A nanobody against FbpA from Terribacillus

The nanobody covered a surface of the Fur-regulated basic protein FbpA formed by a tryptophan-bearing loop and a helix of mixed charged and hydrophobic residues. All structures and binding outcomes here were predictions, with no affinity measurements behind them.

Target: MSVQAAVSLTPEQIKARKERRKVLIEELNRFGVTWYGDRPVKDLSLAELEHLNIRERGYQAKIYTRKMREEEEFGY

Starting binder: EVQLVESGGGLVQPGGSLRLSCAASGFTFSDYAIAWFRQAPGKEREGVSGIRSGSGSTYYADSVKGRFTISSDNAKNTVYLQMNSLRPEDTAVYYCARAKLPGAFDPDPSYFGYWGKGTLVTVSS

The two are predicted to dock like this:
Amino acid sequence: MSVQAAVSLTPEQIKARKERRKVLIEELNRFGVTWYGDRPVKDLSLAELEHLNIRERGYQAKIYTRKMREEEEFGY
Amino acid sequence: EVQLVESGGGLVQPGGSLRLSCAASGFTFSDYAIAWFRQAPGKEREGVSGIRSGSGSTYYADSVKGRFTISSDNAKNTVYLQMNSLRPEDTAVYYCARAKLPGAFDPDPSYFGYWGKGTLVTVSS
């Protein structure tokens, strides 16, 4: 009886996880990041998507900041 | 101007090793995916391995996993492909390429806009 409780998800939890996956995939696609390792990001687990999203946000912010600095130097 | 210069190709026996180099210039090295593609006679160009040096992200085609290793030396703006346990089917012209857009990461050749001239790898006894 107790083992089922360790892996069971409610319908609300399943729905929330599906919506969270969709948001994370959309964010990666906005960066042009469609691939991770040997698979498309749409095939990643929620845990993999959460981890990748954290890393990508940091990296993409670095690029954005550099591009903004370059624009200021060239007087745009 | 973006430049990518491959080197390290040659003739090697099956089971042998080669290390390819891609010297890059003309862009911020850490912002772009750089990848190796290969094209054998009569076949379409295919992705082999890629790296985004600024994030450490990498990928490998199934056919080369465990045999090839991609790496970068950010101080030299250079990407390497260490190829071990080479097989006759690895024979191809190997191209280094840079992604069209900063921050993108996709192994499809349509996402790459700058290409080297290629270096020939022949695996034969």

Residues were numbered sequentially along each chain, not by an antibody scheme. Each mutant was built from and compared with the template, the best design so far.

The first mutant carried Gly103→Met in CDR3, where the glycine backbone hydrogen-bonded to target Gln60. Predicted binding was far worse than the template's. No reliable pose emerged, perhaps because this close backbone approach left no room for a side chain.

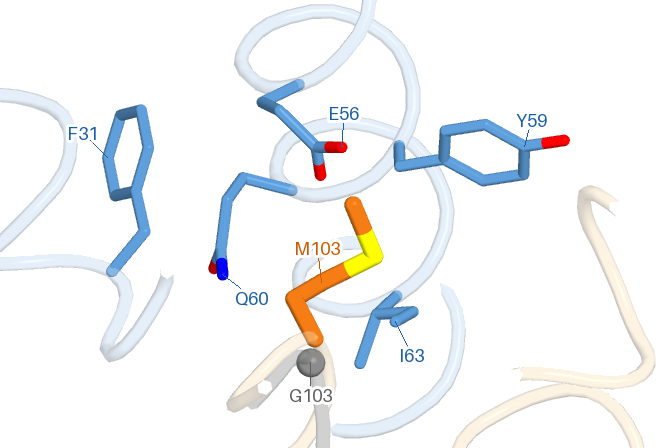
Gly103→Met near target Gln60 and Ile63, with the old residue gray, the new one orange and the target's residues blue. In every panel, a dashed line is a polar contact in that particular model; the text counts only contacts that most of the models share.

Tyr59→Arg, in the binder's CDR2, replaced a ring resting against target Trp35. The modelled interaction lost strength. Its geometry became uncertain, and a flexible, charged chain may have been a poor substitute for the ring.

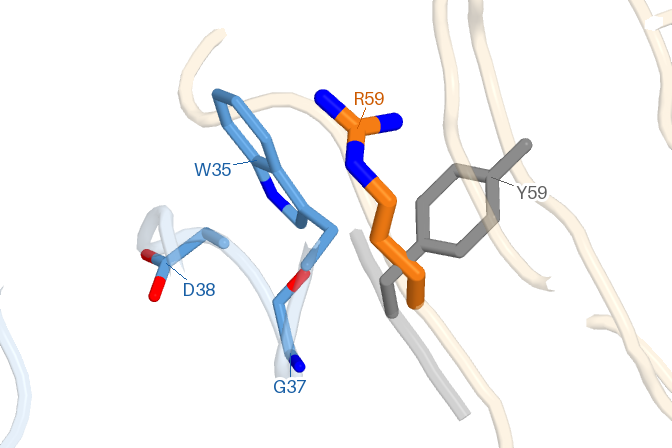
Binder Tyr59→Arg near target Trp35, Gly37 and Asp38.

Pro107→Tyr changed a CDR3 residue that also lay against target Trp35. The mutant was flagged as probably much looser than the template. It could not be placed reliably; proline's compact ring may both fit the tryptophan and stiffen the loop.

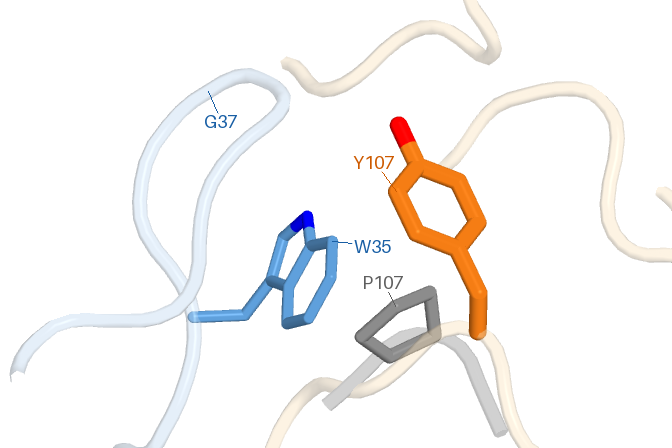
Pro107→Tyr, overlaid on the template's pose, near target Trp35 and Gly37.

Arg52→Ala and Gly54→Trp in CDR2 came with Gly103→Ser. Arg52 had formed a salt bridge with target Glu56 and leaned on target Tyr59, which Gly54 grazed, while Gly103 bonded to Gln60. Computed binding was far worse. The pose was unresolved, and lost charge pairing or added bulk could have been responsible.

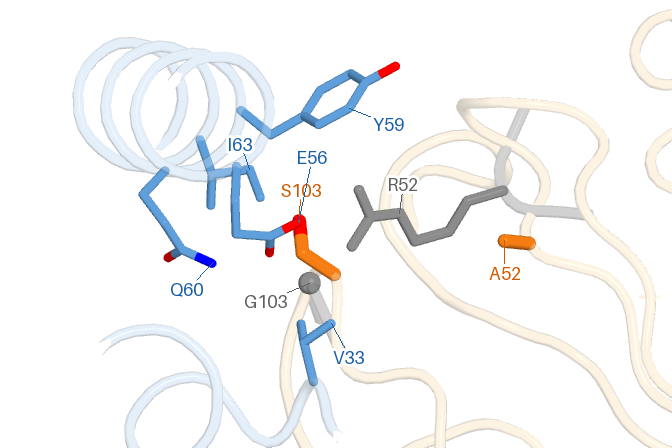
Gly103→Ser and Arg52→Ala near target Glu56, Tyr59 and Gln60.

Thr28→Leu and Asp31→Gly in CDR1 accompanied Arg52→Ser. Thr28 had contacted target Arg66; Asp31 had touched Ile63 and paired with Arg66, as Arg52 had with Glu56. The predicted interaction lost much of its strength. No dependable pose remained, plausibly because both salt bridges were removed.

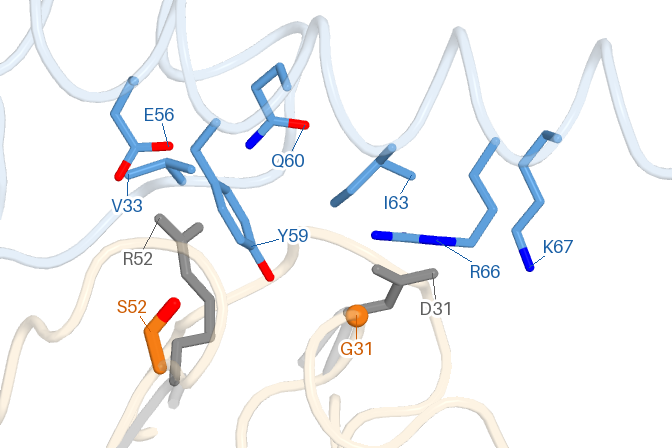
Asp31→Gly and Arg52→Ser, overlaid on the template's pose, near target Glu56, Ile63 and Arg66.

Ser30→Val, Asp31→Asn and Arg52→Phe altered a residue whose backbone bonded to target Tyr59, along with the partners of Arg66 and Glu56. This mutant was predicted to be far looser. Its placement was uncertain; asparagine and phenylalanine retained some of the original bulk but none of the charge, which may have mattered.

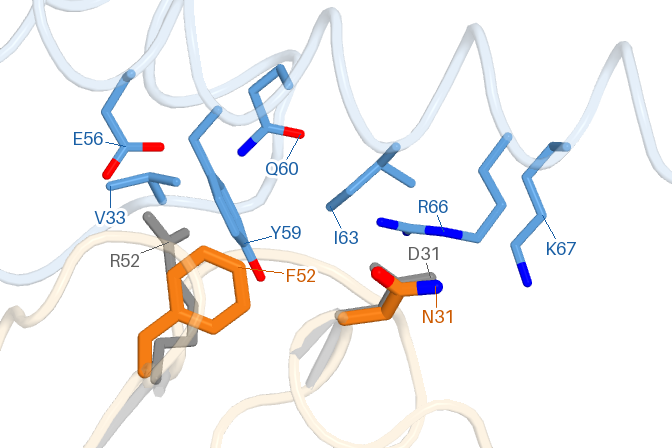
Arg52→Phe and Asp31→Asn, overlaid on the template's pose, near target Glu56, Tyr59 and Arg66.

Tyr59→Ala trimmed the binder's ring beside target Trp35. Modelled binding was worse than the template's. The pose was again unreliable. With both arginine and alanine disfavored, an aromatic ring seemed useful here.

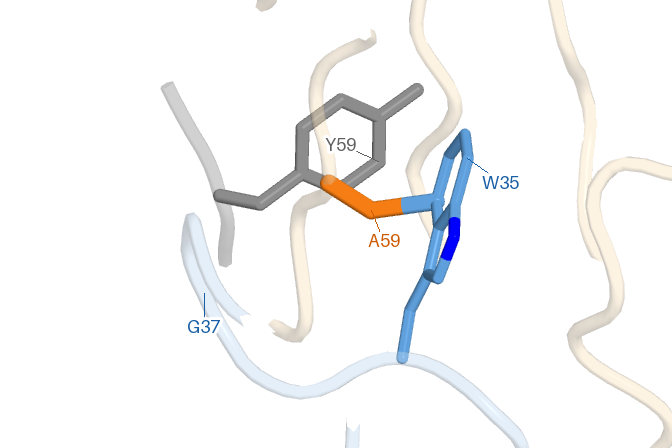
Binder Tyr59→Ala near target Trp35 and Gly37.

Gly56→Ser, Ser57→Ala and Gly103→Pro came together. Binder Gly56 had no steady contact, Ser57 brushed target Arg55 and Glu56, and Gly103 bonded to Gln60. The computed interaction weakened greatly. No clear pose resulted. Proline restricts the backbone and lacks an amide hydrogen, making it a suspect, though an untested one on its own.

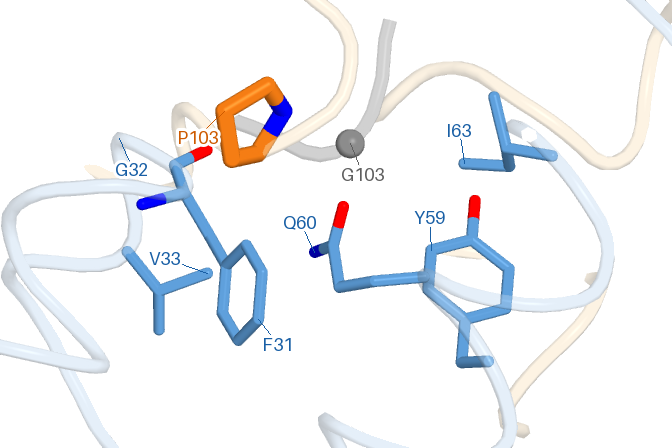
Gly103→Pro, overlaid on the template's pose, near target Tyr59, Gln60 and Ile63.

Ser30→Val was then made alone, at the CDR1 position whose backbone bonded to target Tyr59. It was flagged as probably tighter than the template. Valine kept that bond, and neighboring Asp31 gained packing against target Arg66. The branched side chain may have steadied the loop. This mutant became the template.

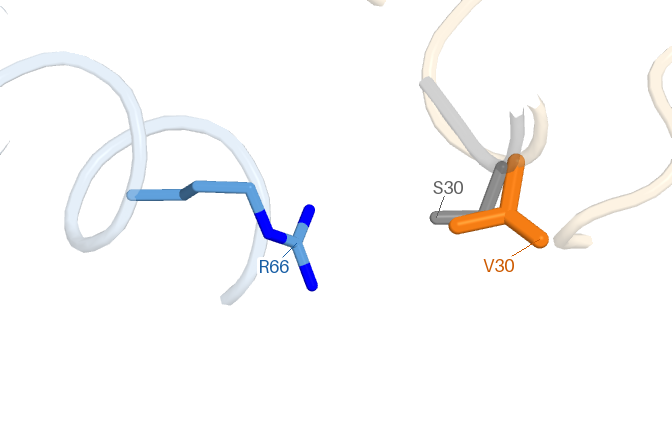
Ser30→Val near target Arg66.

Ser55→Phe enlarged a CDR2 residue that touched target Tyr59. Predicted binding was better than the template's. Phenylalanine nestled against target Leu52, Arg55, Glu56 and Tyr59, and its backbone bonded to Arg55; binder Phe105 also gained a backbone bond to target Thr34. The ring probably covered helix surface beyond serine's reach. The mutation was carried forward.

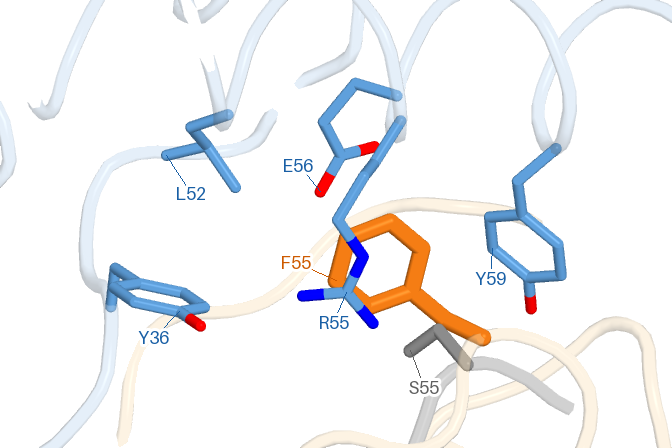
Ser55→Phe near target Leu52, Arg55, Glu56 and Tyr59.

Val30→Asp, Arg52→Met and Pro107→Leu changed the residues that met target Tyr59, Glu56 and Trp35, respectively. The modelled interaction lost considerable strength. The binder had no settled position. Methionine could not supply arginine's charge, although either other mutation might have contributed.

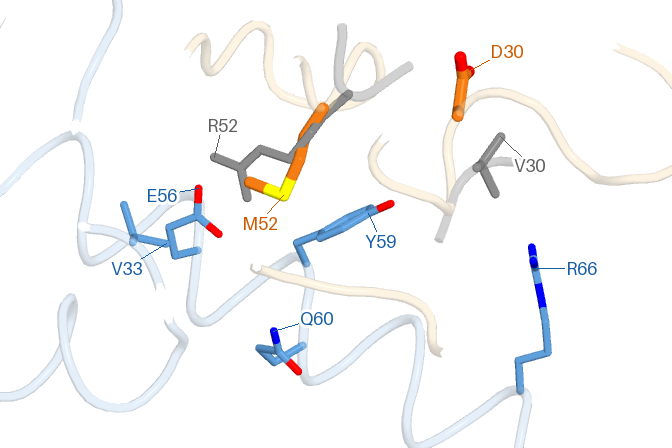
Arg52→Met and Val30→Asp near target Glu56, Tyr59 and Arg66.

Ser57→Asn and Tyr59→Phe in CDR2 joined Pro102→Ala in CDR3. Ser57 had skimmed target Tyr36, binder Tyr59 had rested on Trp35, and Pro102 had grazed Phe31 and Ile63. The combination was predicted to be tighter. Asn57 now lay against target Tyr36, Phe59 only brushed Trp35, Gly37 and Asp38, and Ala102 lightly met Phe31, Gln60 and Ile63. Binder Thr28 lost a hydrogen bond to target Glu70. Asparagine's longer reach may have helped, but no mutation could be credited alone. All three entered the template.

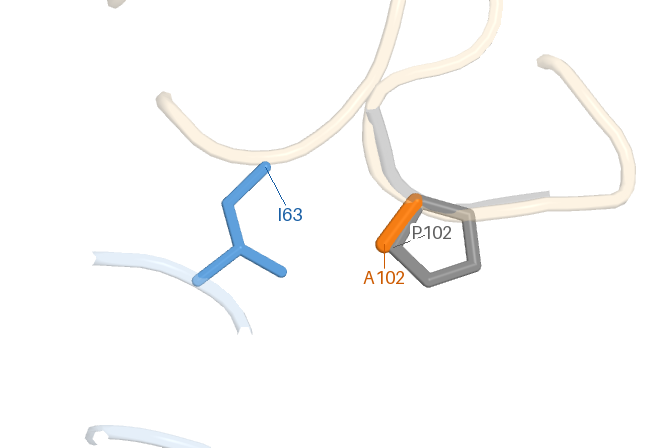
Pro102→Ala near target Ile63.

Asp31→Glu, Phe55→Leu and Gly103→Asn followed. Asp31 had engaged target Tyr59, Ile63 and Arg66, Phe55 the patch around Leu52, and Gly103 Gln60. Computed binding was far worse than the template's. No trustworthy pose was found. Charge at 31 and hydrophobicity at 55 were conserved, so altered shape or crowding at 103 was the likelier cause.

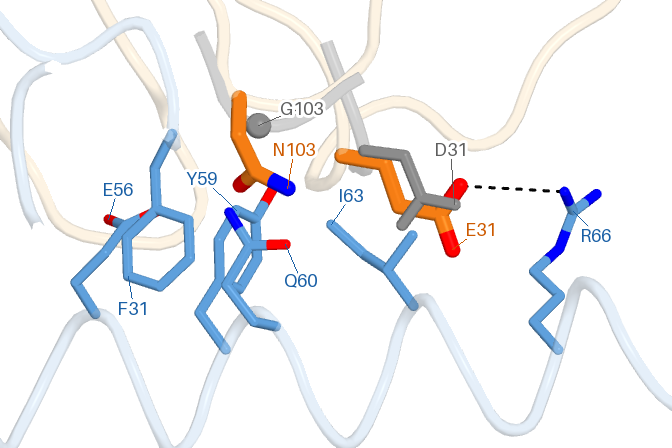
Gly103→Asn and Asp31→Glu near target Gln60, Ile63 and Arg66.

Phe55→Gly, Asn57→Ala and Asp106→Leu replaced the ring on the target helix, the contact with Tyr36 and a CDR3 hydrogen bond to Thr34. The predicted interaction weakened sharply. The pose was undefined, perhaps because packing and polar contact were sacrificed together.

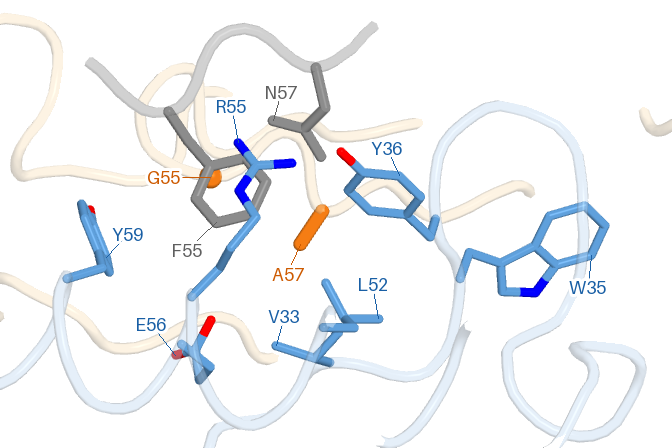
Phe55→Gly and Asn57→Ala near target Tyr36, Leu52, Arg55 and Tyr59.

Phe59→Gln, Ala104→Asn and Asp106→Thr all faced the target loop, where Phe59 had brushed Trp35, Gly37 and Asp38, Ala104 had sat against Gly32, and Asp106 had bonded to Thr34. The mutant was flagged as probably much looser. The new residues merely grazed target Trp35, Phe31 and Gly32, respectively. Binder Lys65 lost its salt bridge to Asp38, and Phe105 its backbone bond to Trp35, suggesting that the grip on the whole loop had slipped.

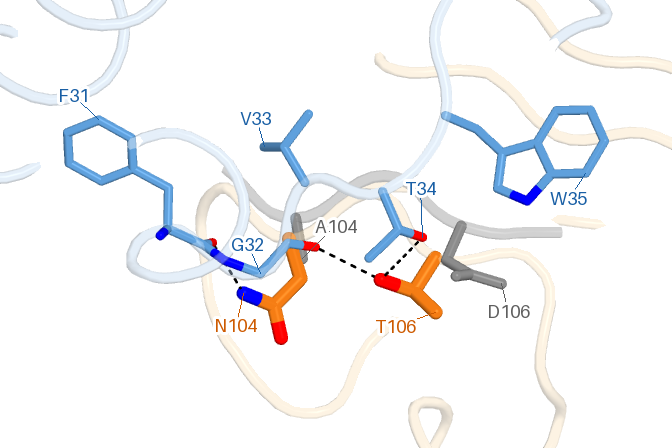
Ala104→Asn and Asp106→Thr near target Phe31, Gly32 and Thr34.

Phe59→Tyr, Gly103→Tyr and Asp106→Glu altered the light contact near target Trp35 and the bonds to Gln60 and Thr34. Modelled binding was far worse. No reliable arrangement emerged. Earlier templates had accommodated tyrosine at 59, so suspicion fell on the CDR3 mutations.

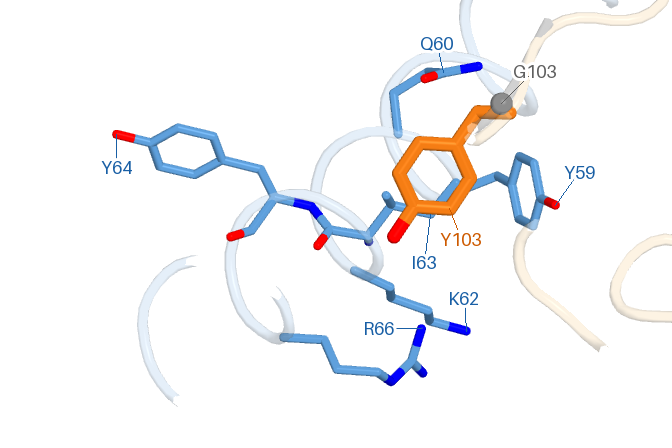
Gly103→Tyr, overlaid on the template's pose, near target Tyr59, Gln60 and Ile63.

Phe55→Trp, Gly103→Leu and Phe105→Tyr enlarged the ring on the target helix, the glycine at Gln60, and a CDR3 residue that lay on Trp35 and bonded backbone to backbone with Gly32, Thr34 and Trp35. The computed interaction lost much of its strength. The pose was uncertain, possibly through crowding, and the effects of the two aromatic swaps could not be separated from that of leucine.

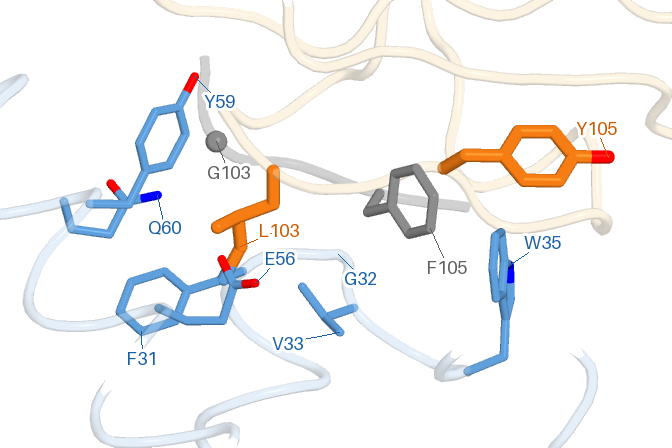
Phe105→Tyr and Gly103→Leu near target Gly32, Trp35 and Gln60.

The best design thus carried Ser30→Val, Ser55→Phe, Ser57→Asn, Tyr59→Phe and Pro102→Ala. It was predicted to bind far better than the starting nanobody, with a confidently modelled interface.

Final binder: EVQLVESGGGLVQPGGSLRLSCAASGFTFVDYAIAWFRQAPGKEREGVSGIRSGFGNTFYADSVKGRFTISSDNAKNTVYLQMNSLRPEDTAVYYCARAKLAGAFDPDPSYFGYWGKGTLVTVSS

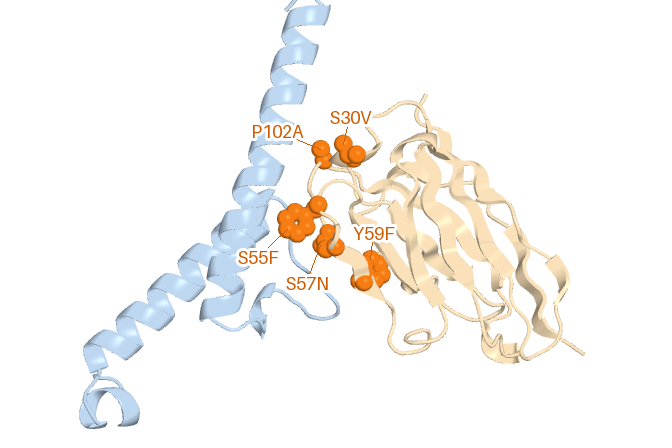
The final complex, with the target pale blue, the binder pale orange and side chains differing from the start as orange spheres.

On the target helix, the predictions favored phenylalanine at binder position 55, covering Leu52, Arg55, Glu56 and Tyr59, and valine at 30. They also favored glycine at 103 beside target Gln60, and the salt bridges from binder Arg52 to Glu56 and from Asp31 to Arg66. Every mutant altering Gly103, Arg52 or Asp31 fared far worse in the models, although only Gly103 was changed alone.

On the target loop, the favored binder kept the backbone pairing of Phe105, proline at 107 and an aromatic residue at 59 near Trp35. It also kept small Ala104 against Gly32, Asp106 bonded to Thr34 and framework Lys65 paired with Asp38, and it placed Asn57 against Tyr36, though none of these four was tested singly. The predictions argued against adding bulk at 103 or 107, removing the rings at 55 or 59, and neutralizing the charges that faced the helix.